# Editing a minibinder against a four helix bundle protein

The target is a four helix bundle protein from Gemmatimonadota bacterium.

Target sequence: MLLTQSMNGTLVSMDSYRSLEAWKQAHAAVILAHKVTEGLKQSKYWAIFDQLRRAVISIEANIVEGYALQSQAQCLKHLWIAFGSAAESECLVRAVAELGYLDPSVTAELEVLLGGALRTLRGLLRNPPRNPHAPRTTHHARLVHAPRTTHV

Starting minibinder: SDIKIELAVSLIIKLAKIRIRLAKISEFDDKEINNFVDFEVELKDLFKNGDRSADKIEDLLKKNGILDLFKKKSSDKDYDGFMKVFEELKKAD

The predicted pose of the binder on its target:
Amino acid sequence: MLLTQSMNGTLVSMDSYRSLEAWKQAHAAVILAHKVTEGLKQSKYWAIFDQLRRAVISIEANIVEGYALQSQAQCLKHLWIAFGSAAESECLVRAVAELGYLDPSVTAELEVLLGGALRTLRGLLRNPPRNPHAPRTTHHARLVHAPRTTHV
Amino acid sequence: SDIKIELAVSLIIKLAKIRIRLAKISEFDDKEINNFVDFEVELKDLFKNGDRSADKIEDLLKKNGILDLFKKKSSDKDYDGFMKVFEELKKAD
């Protein structure tokens, strides 16, 4: 118990973003989008599905990276990217539905997850979180150990 | 039509790339971020209704100060690339 809590610097940062509703919704959208676009081989479907998969991954990755950064300003920039990626993802899901590339029941489920992520991220952008990683007294450790975020 | 959907997808992809570059170049004031967020919500709502009218998208861009933001803070290449796709969407109307 105490050893786990005393070692919580990185674990608190990981726990902070994992308890966020926006991260939960983004993670669910990543899993669902990957699952429903897996194995589709037509070049036309592949291009828009590839864009959709990149966009949903960007939501989750930027939430995680924003909460790993030391400044509220940098966290806010990453949350802004996450919000924009959620908006892009929802627009792509709508386009996929209108083009008939996915079952309407699947696109409706993705829209619910992405709509939730958009709402939660908008709230965070209006009332930005305190950076859970920002020690008030240490100046070097976080720049050296910034988590490696997916670059896709 | 399918061409309007494809052009709207191209526009969204251009917006996403410009947003990422804007987020990396310098600190934004919170009002600029909120204006961009409001634009993205309104654009999403427009597309949810099946509406991809270039005139309505342009009204949203102007209303939220997005064109001025692009001119001030994005490269000429990014702005011109975005406007080229947007002009094609206008022609498809």

All structures and binding outcomes here are computed predictions, not measurements.

## The binder's two interface helices and nearby loops

What happens when the starting binder receives F47M+K48N+R52W, in helix 2 and the following loop?

Result: predicted affinity is much lower. F47 originally rests against target C91, K48 grazes target R94, and R52 forms a salt bridge with target E98. Tryptophan cannot supply that charge pairing, but the edited binder has no reliable placement, and no single edit can be blamed.

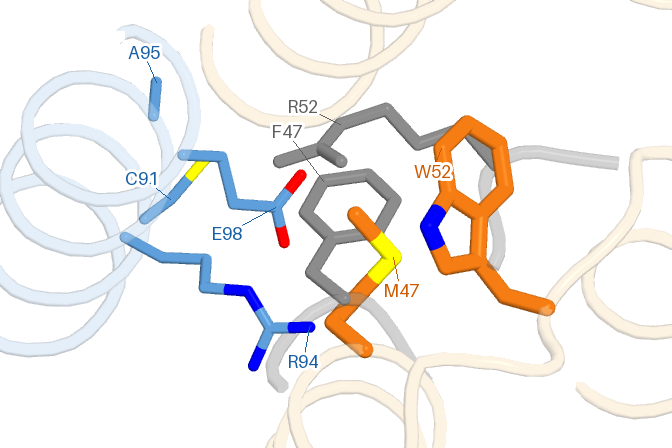
F47M and R52W near target C91, R94, A95 and E98, with old side chains gray, new ones orange and target residues blue. Dashes in these pictures mark polar contacts in a single prediction; a bond that most other predictions lack is treated as absent in the text.

How does the starting binder respond to I12V in helix 1?

Result: the edit is predicted to strengthen binding and is kept. Valine meets target E88 and C91 just as isoleucine does. Being one carbon smaller, it may fit more comfortably, though the unchanged contacts do not explain the gain.

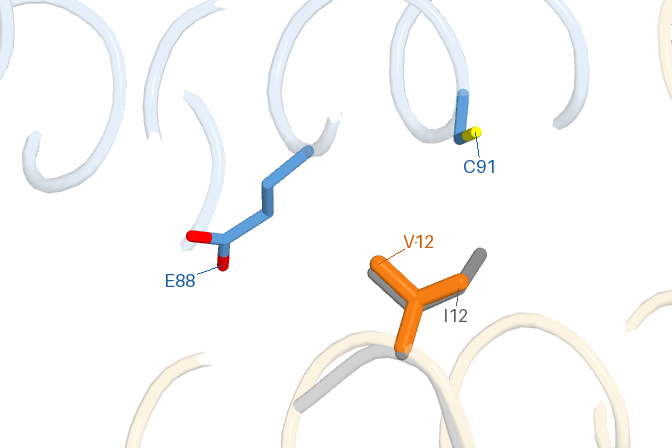
I12V beside target E88 and C91.

Building on I12V, what does R19A+V37A+K44Q do across both helices?

Result: this design is predicted to bind far worse. Before the edits, R19 lies against target W80 and G84, V37 against target F83 and R122, and K44 against target E90 and L118. Afterwards, no dependable complex emerges. Lost surface and lost positive charge are both plausible causes.

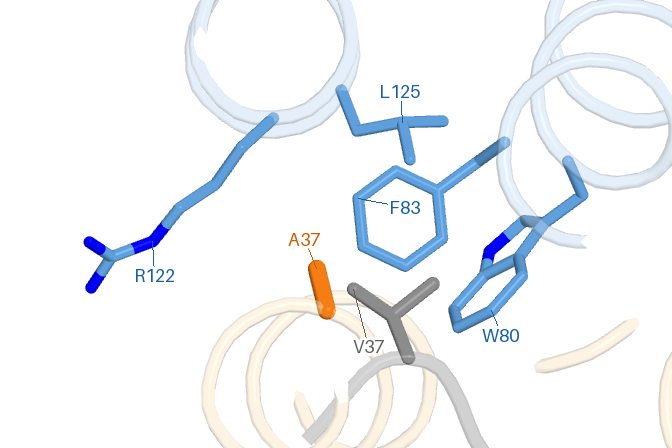
V37A among target W80, F83, R122 and L125.

What about R19Y+F36Y+R52N, spanning both helices and the loop after helix 2?

Result: the predicted effect is strongly negative. The edits alter R19 and F36, which both touch target W80, and remove the charge that pairs R52 with target E98. The binder's placement becomes uncertain, so the contributions cannot be separated.

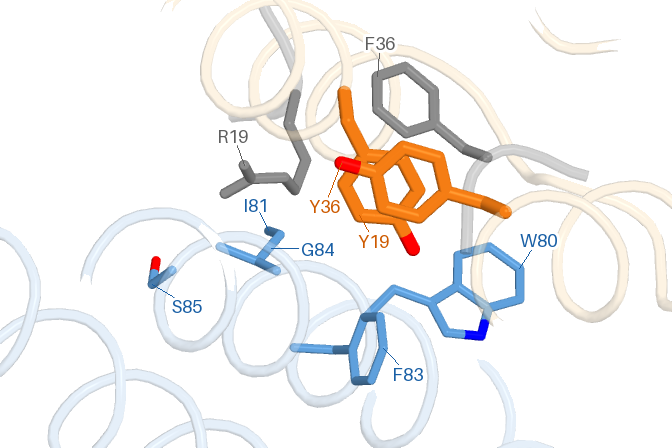
R19Y and F36Y near target W80, I81, F83, G84 and S85.

## The middle of helix 2

How does the single edit D38S fare?

Result: it is predicted to weaken binding greatly. D38 forms a salt bridge with target R122, whereas the neutral serine holds no lasting contact. A new contact between binder I20 and target I81 does not compensate, which suggests that the charge pair matters.

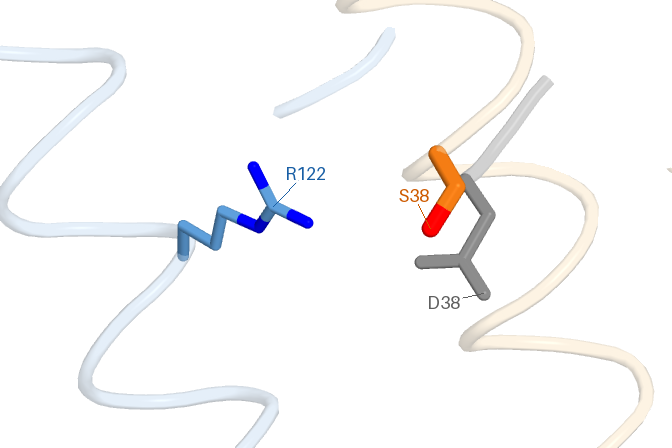
D38S beside target R122.

Two positions along, what follows from E40L?

Result: predicted affinity is far lower. E40 sits against target F83, which might seem a natural partner for leucine, yet the edited binder cannot be placed with confidence. Glutamate's charge or unbranched stem may suit this spot, but the old contact does not settle why.

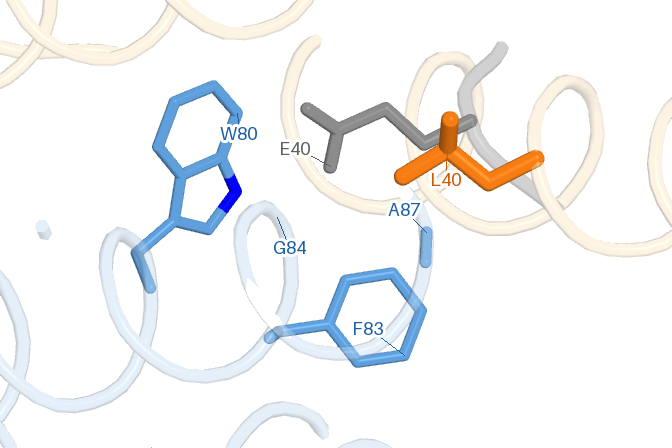
E40L near target W80, F83, G84 and A87.

What does V37M change?

Result: the predicted effect is positive, making I12V+V37M the best design so far. Valine touches target F83 and R122; methionine keeps F83, leaves R122 and reaches W80 and L125. Its long, flexible side chain probably fills this hydrophobic patch better. Meanwhile, binder K44 gains a salt bridge with target E90, and binder K48 eases away from target R94.

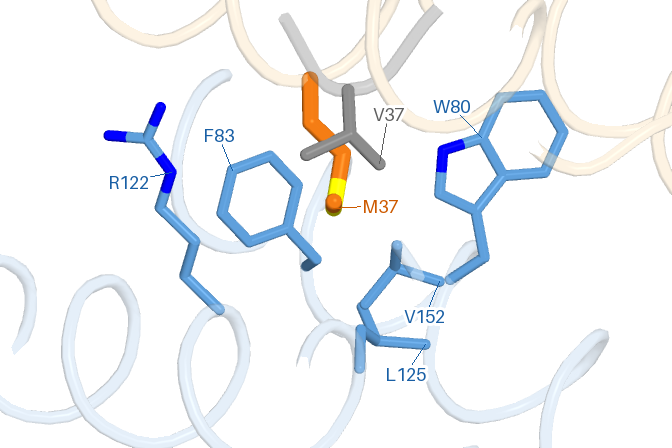
V37M among target W80, F83, R122, L125 and V152.

## The ends of helix 2 and the face of helix 1

What comes of A16M+F28E+F47Y, in helix 1, the connecting loop and helix 2 respectively?

Result: the design is predicted to bind much worse. In the best design so far, A16 touches target E88, F28 target W80, and F47 target C91. The edited complex is too uncertain to read. Crowding at position 16, a charge beside W80 or the added hydroxyl at position 47 could each contribute.

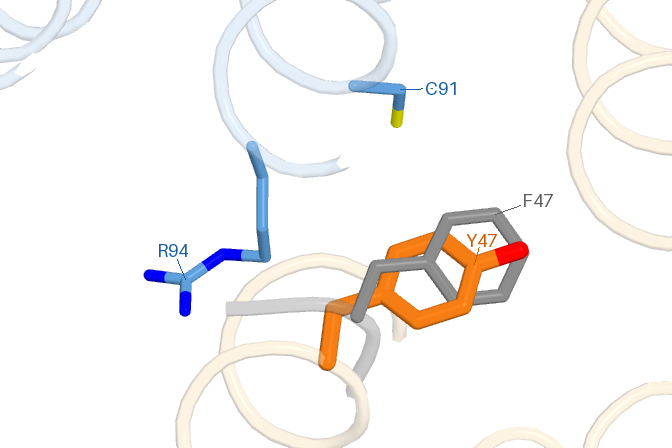
F47Y near target C91 and R94.

Late in helix 2, how does K48F perform?

Result: predicted affinity is sharply lower. Lysine only brushes target R94, while phenylalanine presses against target E90, R94 and E111. These charged residues are probably poor company for a nonpolar ring. Elsewhere, binder V9 loses target L92, and binder M37 trades target W80 for R122. A side chain can touch more of the target without improving the design.

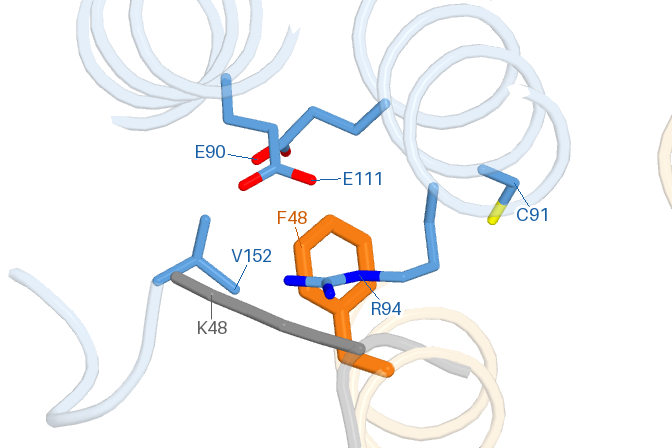
K48F among target E90, C91, R94, E111 and V152.

Early in the same helix, what is the effect of I33G?

Result: the edit is predicted to weaken binding severely. Isoleucine leans on target W80, which glycine scarcely reaches. The binder shifts: its R19 loses W80 and its V41 loses target F83, although its M37 and E40 gain target R122 and A87, respectively. Both the missing hydrophobic side chain and glycine's tendency to loosen helices may be responsible.

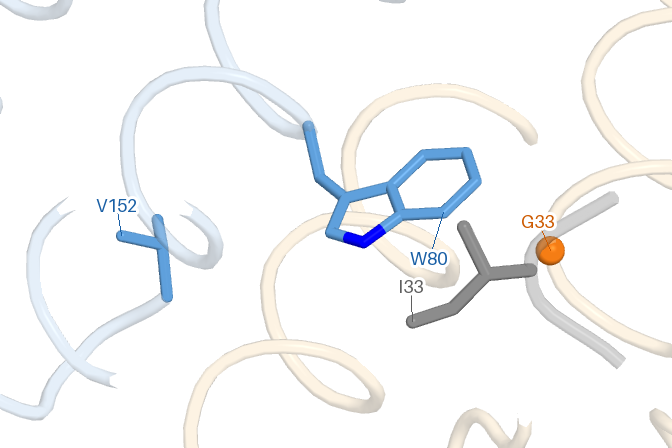
I33G near target W80 and V152.

What does R19Y do on its own in helix 1?

Result: the predicted effect is heavily negative. Arginine lies along target W80 and G84 and hydrogen bonds to the G84 backbone. Tyrosine touches both but bonds to the W80 backbone instead, and the binder moves. Binder I5, V9 and V12 lose target A95, L92 and E88, respectively. New contacts, including a salt bridge from binder K17 to target E88, do not make up the difference. Arginine's particular reach and bonding geometry seem to hold helix 1 in register.

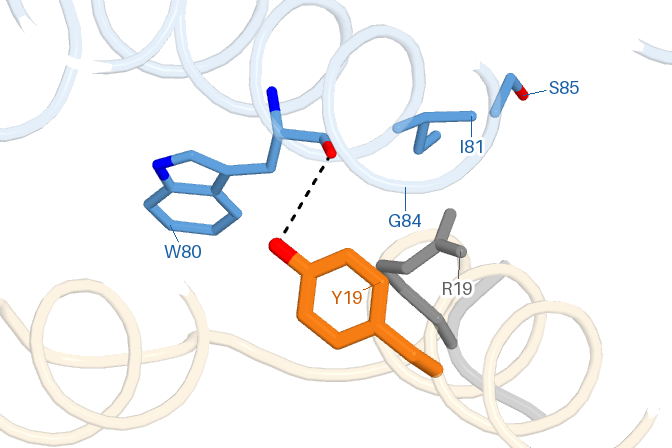
R19Y near target W80, I81, G84 and S85.

## The rim of the interface and its aromatic patch

How does D2K+I20D+I33M, with two edits in helix 1 and one in helix 2, compare with the best design so far?

Result: it is predicted to bind better, and all three edits are carried forward. K2 retains the contact that D2 makes with target L99, and M33 retains that of I33 with target W80. D20 only skims target I81, where I20 makes fuller contact. These contacts do not explain the gain, and no edit can take individual credit.

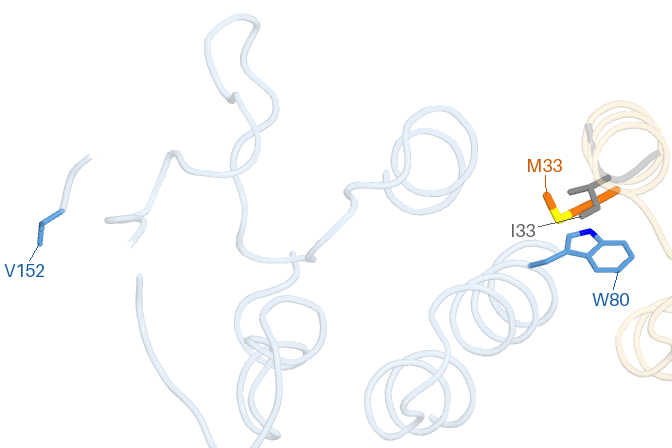
I33M near target W80 and V152.

With those in place, what does L22F+F36W+K48R do across the two helices?

Result: predicted affinity is about the same, so the edits are not adopted. F22 settles against target W80, which L22 hardly reaches, and W36 preserves the contact of F36 with that ring. R48, like lysine, only grazes target R94. Extra aromatic bulk brings no evident benefit, although opposing effects could cancel.

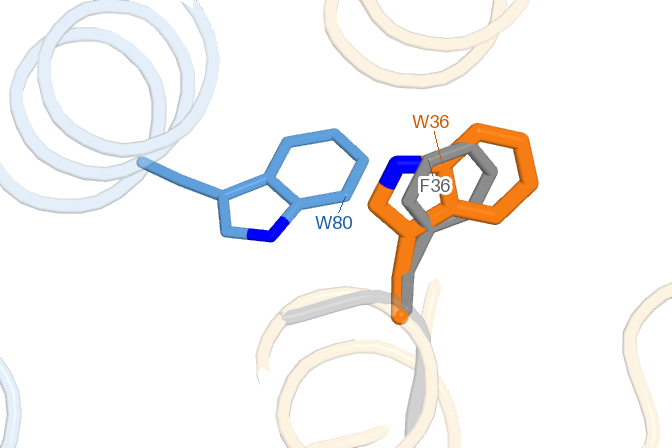
F36W beside target W80.

In the loop between the helices, what follows from F28L?

Result: the predicted effect is neutral, and F28 stays. Leucine covers target W80 as phenylalanine does, suggesting that a hydrophobic side chain suffices without a ring. Binder E27 gains a salt bridge with target K77 and binder D20 moves closer to target I81, with no net advantage.

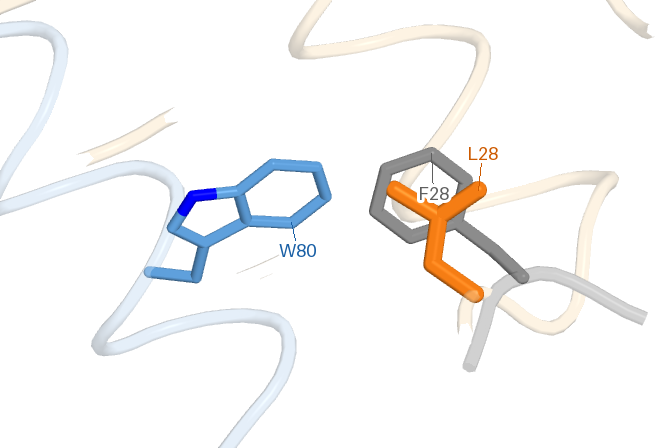
F28L beside target W80.

What about R19K+E40F+R52A, in helix 1, helix 2 and the loop beyond?

Result: the combination is predicted to weaken binding substantially. K19 lacks arginine's contact with target W80 and its hydrogen bond to target G84, only brushing G84 and S85. F40 presses on target A87 and E88, where glutamate lightly touches F83, G84 and A87. A52 loses the salt bridge to target E98.

The binder also shifts, loosening its I5, V9 and V12 contacts and bringing its D20 near the like-charged target E88. The helix 1 losses resemble those with R19Y, which points toward position 19 without isolating it.

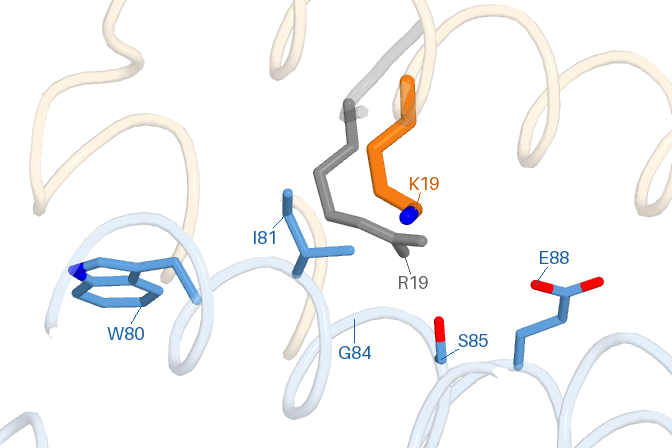
R19K near target W80, I81, G84, S85 and E88.

In helix 2, what does V41I do?

Result: predicted affinity is essentially unchanged, and V41 stays. Isoleucine keeps valine's contact with target F83 and also reaches target R122, while binder D20 gains contact with target I81. The site appears to accept the extra carbon without rewarding it.

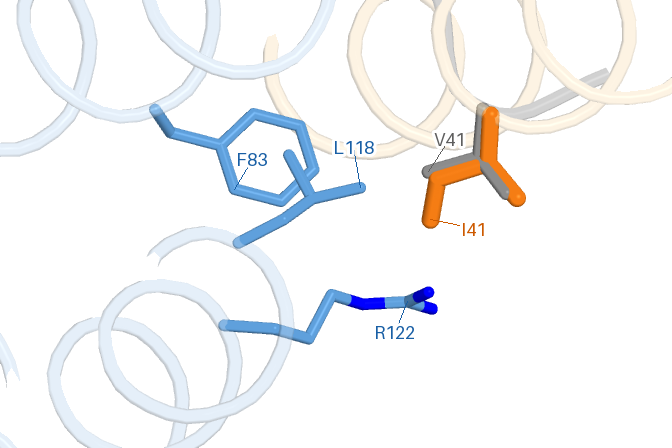
V41I among target F83, L118 and R122.

## The whole interface

The best design overall carries D2K+I12V+I20D+I33M+V37M. It is predicted to bind far better than the starting binder, with a confidently modelled interface.

Final sequence: SKIKIELAVSLVIKLAKIRDRLAKISEFDDKEMNNFMDFEVELKDLFKNGDRSADKIEDLLKKNGILDLFKKKSSDKDYDGFMKVFEELKKAD

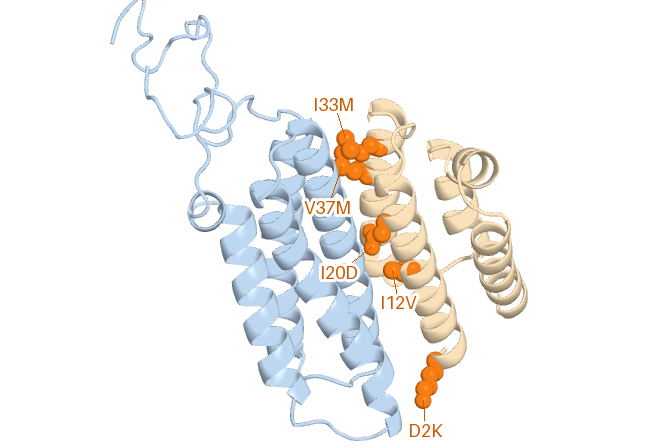
The final complex, with the target pale blue, the binder pale orange and side chains that differ from the start shown as orange spheres.

What does this target want from a binder? The predictions favor hydrophobic cover around target W80 and F83, supplied by binder A23, F28, M33, F36, M37 and V41. Methionine is preferred to valine at position 37, where it also reaches target L125. Leucine serves equally well at 28, as does isoleucine at 41.

Along binder helix 1, the favored design places I5, V9 and V12 against target A95, L99, L92, E88 and C91, with valine preferred to isoleucine at 12. It keeps arginine at 19, hydrogen bonded to the target G84 backbone.

The predictions also favor an acidic residue at binder position 38, opposite target R122. Binder K44 and R52 pair with target E90 and E98, and binder F47 covers target C91, although these three are tested only in combinations.

The single edits that the predictions argue against are tyrosine at 19, glycine at 33, serine at 38, leucine at 40 and phenylalanine at 48. Overall, they favor filling the hydrophobic patch while keeping the charged side chains around it.